Engineer: The target is a helix-turn-helix transcriptional regulator from Eubacteriales.

Target sequence: MTVSERILRLIDESNLTQKEFSERTGIPQSTISDWRKKATNPSSDKILIICKTLNVTPEWLLSGVEEDGGRANKPEYYVVGKESEMGKLLTGYSKLDNAQRDRVMGYVRALMDIGMLDKKEK

Starting minibinder: SEQEKENQKLFNEFDEFFMKQVAEQKKEVKKKGPMSKKQQLEFINQAVKGMEEGMKGYSKASRESFEKTITVLQRIFEIMHAMQ

Predicted complex (target, then binder):
């Protein structure tokens, strides 16, 4: 699979129109059409904006090998700052033993059962 | 060990306490509908306060171990509550 083929697949999966992708990246629609018709690849100077727009890593886009660069959906891991709220949670949770972790998760589930912490519909 | 037995006793007592508080609140939710964000915060603060009061009769080691667990629970609540 070529670089351009991966890009076109990602555009379709993201529900972006060719026009919308063109506007976000600055790449002309005619150039994107050439990727489909002529199987050409983007110039190297466009790779970073394409990756930013499609939420993938340059490593994945250029190689097609799944490593540390995830697509937007379902990476194997997340990177969080240790000073962020999620990073502080991870640090504290990692210090608990298995029994303590099970208790915390049981308490969280009990709170969700009474409608706390749920994202509301409407 | 003696420490492990005391830890287990403390955690079991707080499981009973916490689940009782949840069960009572569940009855109120069925009668009065979903809790407001303010009511959710009040419920958690009261539950944690009761847990902290209940552990005063335990050794320092048991209280420190339990406090780590409560801190994680509070942090989870704060993150998820803010996301509503």
């Amino acid at each position: 699979m070529t670089v351009s083929e991966r890009i076109l697949r990602l555009i379709d999966e993201s529900n972006l129109t060719q026009k919308e992708f063109s506007e976000r990246t600055g790449i002309p629609q005619s150039t994107i059409s050439d990727w489909r018709k002529k199987a050409t690849n983007p110039s190297s100077d466009k790779i970073l904006i394409i990756c930013k727009t499609l939420n993938v890593t340059p490593e994945w886009l250029l190689s097609g090998v799944e490593e540390d660069g995830g697509r937007a959906n379902k990476p194997e891991y997340y990177v969080v700052g240790k000073e962020s709220e999620m990073g502080k949670l991870l640090t504290g949770y990692s210090k608990l033993d298995n029994a303590q972790r099970d208790r915390v998760m049981g308490y969280v589930r009990a709170l969700m059962d009474i409608g706390m912490l749920d994202k509301k519909e409407k | 060990s003696e420490q492990e037995k005391e830890n287990q006793k403390l955690f079991n007592e707080f499981d009973e306490f916490f689940m009782k508080q949840v069960a009572e609140q569940k009855k109120e939710v069925k009668k009065k509908g979903p809790m407001s964000k303010k009511q959710q915060l009040e419920f958690i603060n009261q539950a944690v306060k009761g847990m902290e009061e209940g552990m005063k009769g335990y050794s320092k080691a048991s209280r420190e171990s339990f406090e780590k667990t409560i801190t994680v629970l509070q942090r989870i609540f704060e993150i998820m509550h803010a996301m509503q």

Analyst: Every structure and outcome here comes from prediction, with nothing measured.

Engineer: The first step is R75F, where the binder's Arg75, on helix 3, rests against the target's Lys88 and Leu89. What's the binding outcome?

Analyst: A predicted reduction, so the starting design remains the reference, the best so far, on which each step builds. The variant cannot be placed on the target with confidence, leaving its contacts unknown. A rigid ring may suit this partly charged patch less well than a flexible, polar side chain.

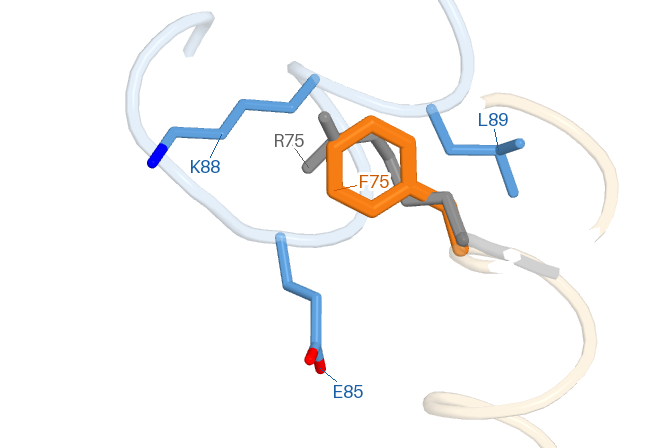
R75F is shown near Glu85, Lys88 and Leu89, with the old side chain gray, the new one orange and target residues blue. Throughout, dashed lines are the polar contacts of just the one model drawn; some don't hold up in repeat predictions, and the text doesn't count them.

Engineer: Is R75K, replacing that same arginine beside the target's Lys88 and Leu89, likely to harm binding?

Analyst: No, it is predicted to be neutral, and the reference stays. Lys75 keeps the contact with the target's Leu89 but not Lys88, which suggests the latter is dispensable.

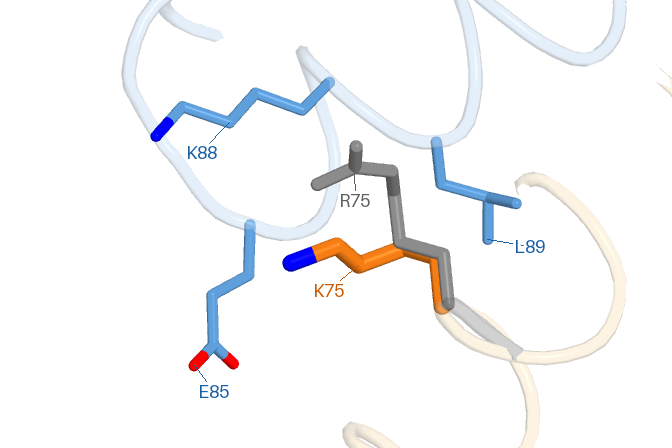
R75K is shown with the target's Glu85, Lys88 and Leu89.

Engineer: On binder helix 1, Asn12 hydrogen-bonds to the target's Arg103. Relative to the reference, is the N12E variant tighter or looser?

Analyst: Neither; predicted affinity is about the same, so Asn12 stays. Glu12 makes no lasting target contact, despite carrying a charge opposite to arginine's. The original hydrogen bond probably contributes little.

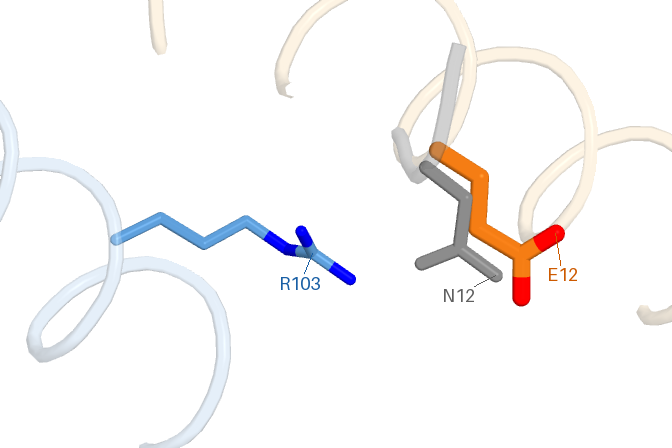
N12E is shown with the target's Arg103.

Engineer: Lys26, further along that helix, leans on the target's Ile114. Does K26F render the binder less effective?

Analyst: Yes, less effective in the prediction, and it is dropped. No reliable bound arrangement emerges, so contacts cannot explain the loss. A hydrophobic neighbour alone seems insufficient reason to swap lysine for an aromatic ring.

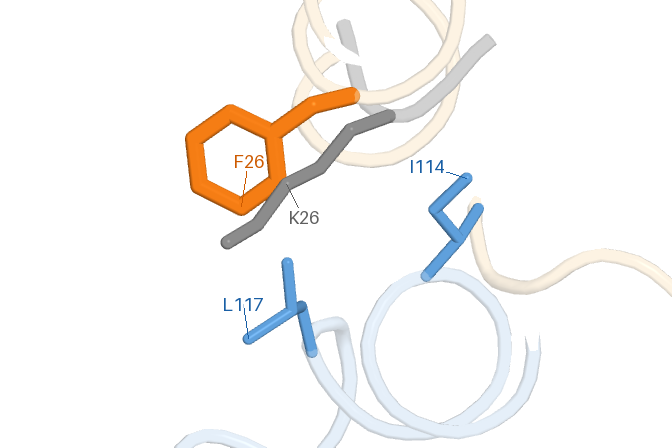
K26F is shown with the target's Ile114 and Leu117.

Engineer: The binder's Phe11, on helix 1, lies against the target's Arg103 and hydrogen-bonds to it through the backbone. Leu73, on helix 3, meets the target's Tyr107. What's the outcome of F11S+L73Q?

Analyst: A reduction in predicted binding, and neither replacement is kept. The modelled complex is too uncertain to read. Putting a polar amide where leucine meets an aromatic ring could be costly, but this step cannot separate the two changes.

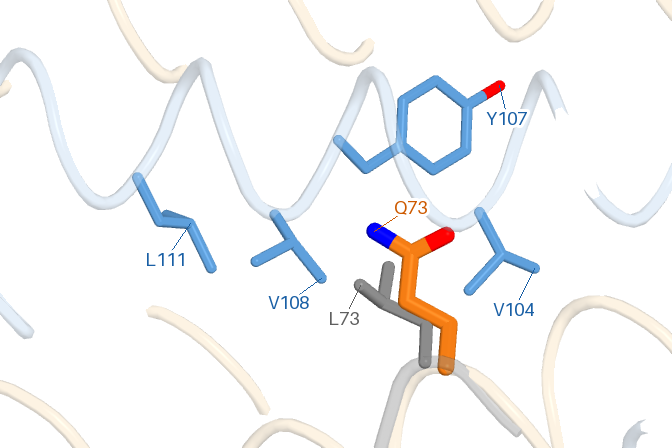
L73Q is shown with the target's Val104, Tyr107, Val108 and Leu111.

Engineer: On binder helix 3, Lys68 grazes the target's Leu96, while Ile79 sits against its Glu85, Met86 and Leu89. Is K68I+I79R likely to be harmful?

Analyst: Yes, it is predicted to be harmful, so the reference holds. There is no trustworthy placement to inspect. Arginine may fit poorly against the methionine and leucine, though the change at binder position 68 could also be responsible.

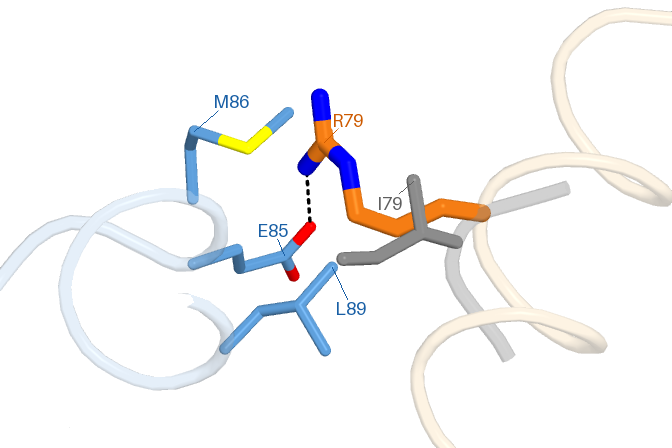
I79R is shown with the target's Glu85, Met86 and Leu89.

Engineer: Ile76, on the same helix, contacts the target's Leu89 and Val108. Does I76E make a tighter or a looser binder?

Analyst: Neither; modelled affinity roughly matches the reference, which keeps Ile76. Glu76 retains both contacts and also touches and hydrogen-bonds to the target's Tyr93. Elsewhere, binder Arg75 gains a salt bridge to target Glu85 and binder Met80 reaches target Met112, while binder Ile44 loses target Leu111 and Met116. The gains may offset those losses and the cost of placing a charge among hydrophobic residues.

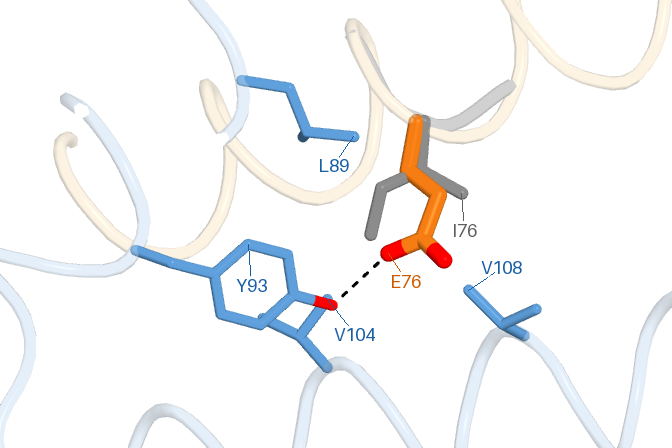
I76E is shown with the target's Leu89, Tyr93, Val104 and Val108.

Engineer: Also on helix 3, Thr69 lightly brushes the target's Leu96, Gln100 and Val104, and Ile79 meets its Glu85, Met86 and Leu89. Does T69F+I79L make the binder less effective?

Analyst: Yes, computed binding is weaker, and the pair is set aside. The variant has no dependable bound structure. Phenylalanine might crowd position 69, or leucine's different branching might fit position 79 poorly; neither effect is isolated.

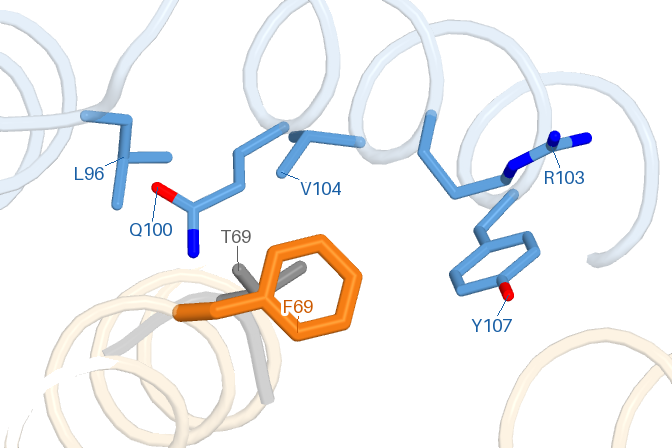
T69F is shown with the target's Leu96, Gln100, Arg103, Val104 and Tyr107.

Engineer: Back at the binder's Arg75, against the target's Lys88 and Leu89, what's the outcome of R75N?

Analyst: No meaningful shift is predicted, and arginine stays. Asn75 only skims those two residues. With lysine and asparagine tolerated but phenylalanine disfavored, polarity seems to matter more here than length or positive charge.

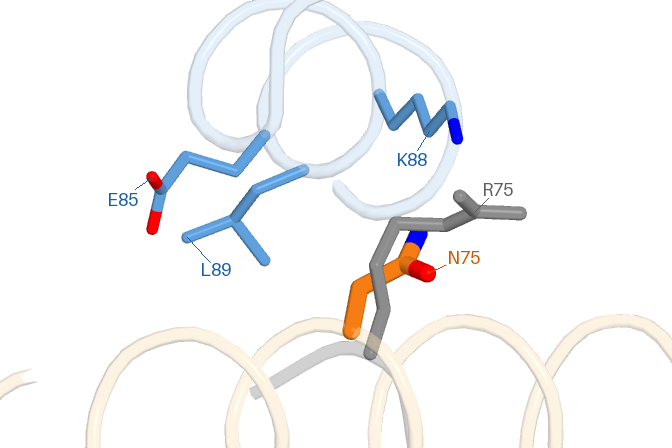
R75N is shown with the target's Glu85, Lys88 and Leu89.

Engineer: F11A removes the binder ring that lies against the target's Arg103, at a residue that also makes a backbone hydrogen bond to it. Is that likely to be harmful?

Analyst: No, it is predicted to be beneficial by a large margin, and this variant becomes the reference. Ala11 hardly reaches Arg103. The binder's Asp15 gains a backbone hydrogen bond to the target's Tyr107, while binder Ile44 loses its packing against target Leu111 and Met116. Removing the bulky ring may let helix 1 settle better, so a residue that makes contacts can still be an obstacle.

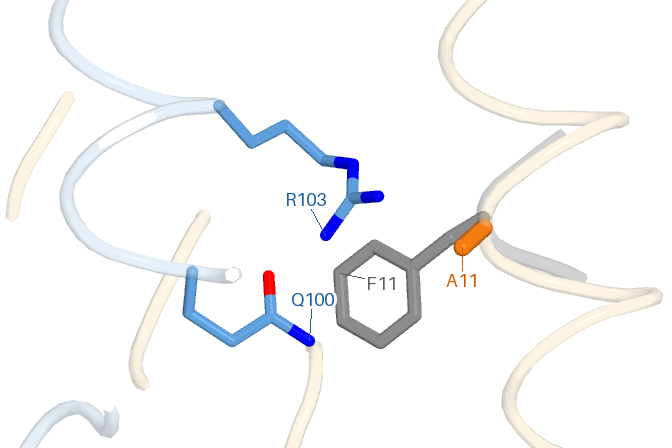
F11A is shown with the target's Gln100 and Arg103.

Engineer: Met83, at the end of binder helix 3, just grazes the target's Lys119. Against the new reference, is M83Y tighter or looser?

Analyst: Looser, by prediction, so Met83 stays. Tyr83 has the same marginal contact, and the binder's Ser65 gains a backbone hydrogen bond to the target's Gln100. These contacts don't account for the decline.

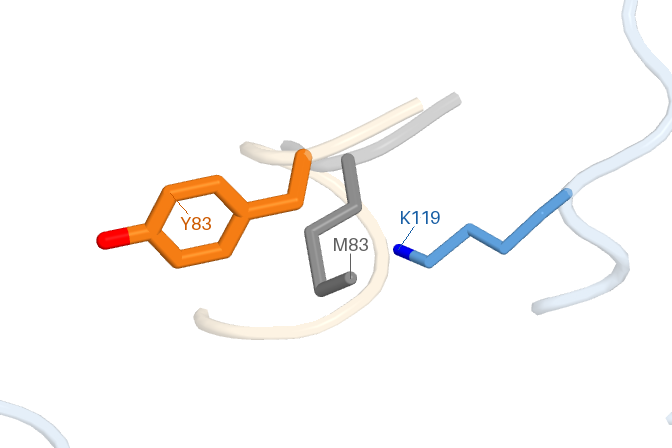
M83Y is shown with the target's Lys119.

Engineer: Nearby, the binder's His81 makes only glancing contact with the target's Leu117. Does H81R render the binder less effective?

Analyst: Yes, it is expected to bind less well and is not kept. Arg81 finds no steady partner. Binder Ile44 regains target Leu111 and Met116, and binder Ser65 adds a backbone hydrogen bond to target Gln100. The cause is unclear, and added contacts evidently need not mean a better prediction.

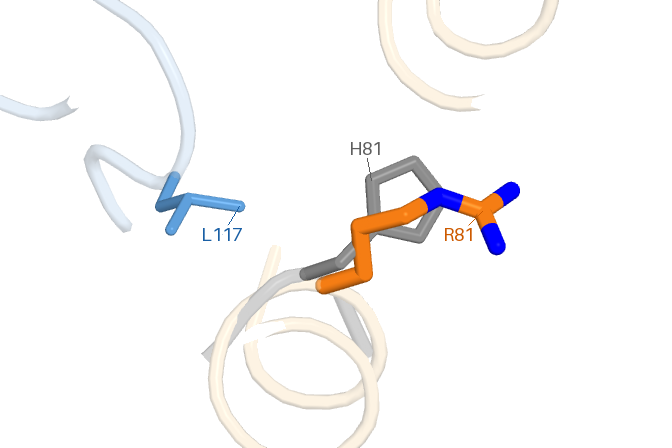
H81R is shown with the target's Leu117.

Engineer: Ile44, on binder helix 2, now scarcely meets the target's Leu111, and Glu78, on helix 3, sits near the target's similarly charged Glu85. What's the outcome of I44F+E78R?

Analyst: A predicted improvement, and both replacements join F11A in the reference. Phe44 presses against Leu111, and Arg78 forms a salt bridge with Glu85. Binder Met80 also gains target Val108, while binder Thr69 loses target Val104. The larger side chain plausibly fills a gap and the charge reversal turns repulsion into attraction, but neither can be credited alone.

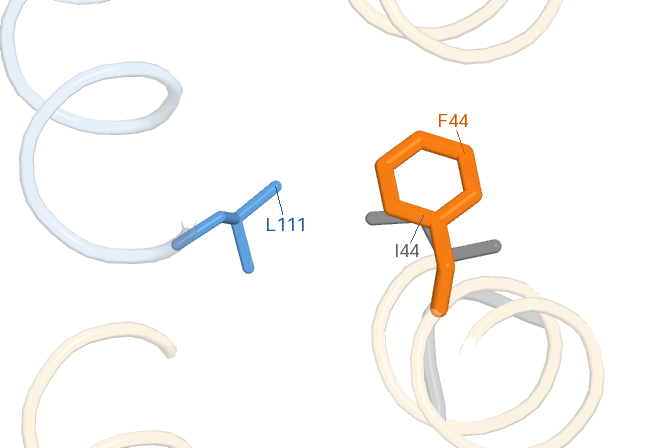
I44F is shown with the target's Leu111.

Engineer: The binder's Ala11 is in only faint contact with the target's Arg103. Is A11I likely to be harmful?

Analyst: Yes, the prediction is weaker binding, so alanine stays. Ile11 restores packing against Arg103, and binder Met35 and Thr69 gain target Ile114 and Val104, respectively. However, binder Phe14 and Asp15 lose their backbone hydrogen bonds to target Tyr107, and binder Phe43 loses target Leu111. As with phenylalanine, bulk here may hold helix 1 in a less favorable position.

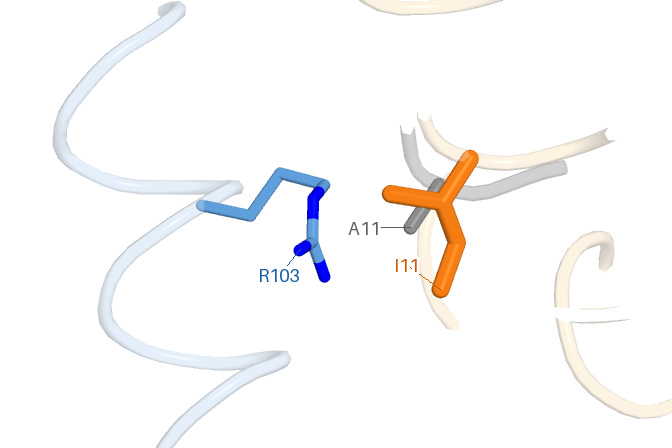
A11I is shown with the target's Arg103.

Engineer: Met19, on binder helix 1, lies across the target's Tyr107 and Ala110. Is the M19Y variant tighter or looser than the reference?

Analyst: Neither; computed affinity is about level, and Met19 stays. Tyr19 keeps both contacts and hydrogen-bonds to the backbone of the target's Gly106. Packing is lost between binder Asp15 and target Tyr107, and between binder Met80 and target Val108, which may cancel the gain.

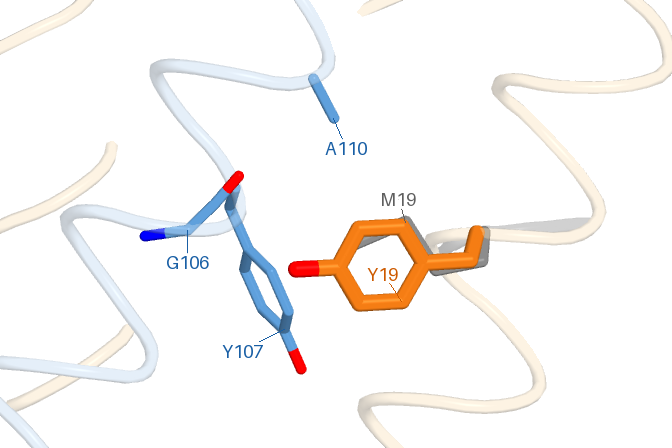
M19Y is shown with the target's Gly106, Tyr107 and Ala110.

Engineer: The binder's Ile79 nestles against the target's Glu85, Met86 and Leu89, while His81 skims the target's Leu117. Does I79Y+H81T make the binder less effective?

Analyst: Yes, less effective as modelled, and the reference is unchanged. Tyr79 keeps only Met86, and Thr81 still just brushes Leu117. Binder Met35 and Phe43 gain target Ile114, and binder Arg75 is no longer close to the like charge of target Lys88. But binder Gln40 loses its hydrogen bond to the target's Leu117 backbone, and binder Met80 loses target Val108. Tyrosine may fit isoleucine's site poorly, although threonine, a weak helix former, could contribute.

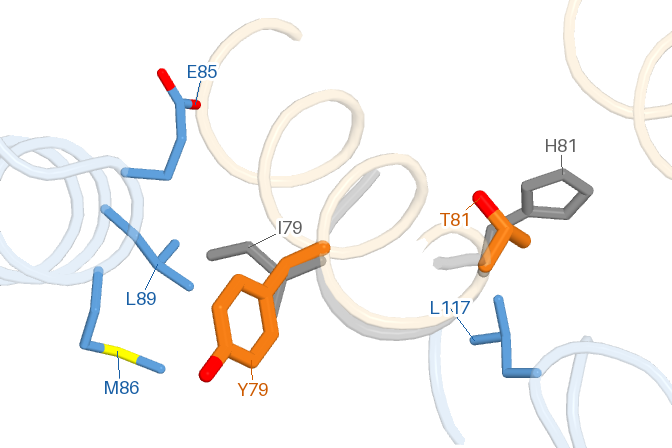
I79Y+H81T is shown with the target's Glu85, Met86, Leu89 and Leu117.

Engineer: Which design comes out best overall?

Analyst: The one carrying F11A+I44F+E78R. Its predicted binding is far better than the starting design's, and its interface is modelled with confidence.

Final sequence: SEQEKENQKLANEFDEFFMKQVAEQKKEVKKKGPMSKKQQLEFFNQAVKGMEEGMKGYSKASRESFEKTITVLQRIFRIMHAMQ

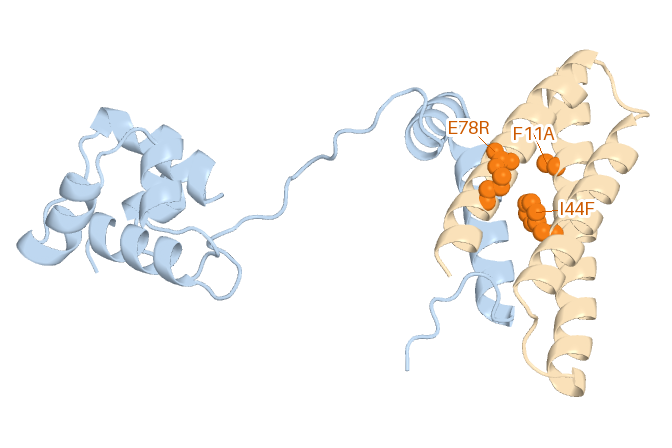
The whole final complex is shown with the target pale blue, the binder pale orange and the side chains that differ from the start as orange spheres.

Engineer: What does this target want from a binder?

Analyst: The predictions favor broad hydrophobic coverage. On helix 1, the binder's Phe18, Met19 and Val22 cover the target's Tyr107, Ala110, Leu111 and Ile114. On helix 2, aromatic Phe43 and Phe44 meet the target's Leu111. On helix 3, Val72, Leu73, Ile76, Phe77, Ile79 and Met80 line a target surface that includes Leu89, Val104, Val108 and Leu117.

Around that core, they favor complementary polar groups: binder Asp15 pairs with target Arg103 and Tyr107, binder Ser65 and Thr69 with target Gln100, and binder Arg75 and Arg78 with target Glu85. Position 75 also tolerates lysine or asparagine in the starting design. The clearest preference is for a small alanine at binder position 11; serine appears only alongside L73Q, so its own effect is unknown.

The predictions disfavor bulk at binder position 11, phenylalanine at 26 or 75, tyrosine at 83 and arginine at 81. They also lean toward keeping Ile79, since every variant replacing it fares worse, though each carries a second replacement.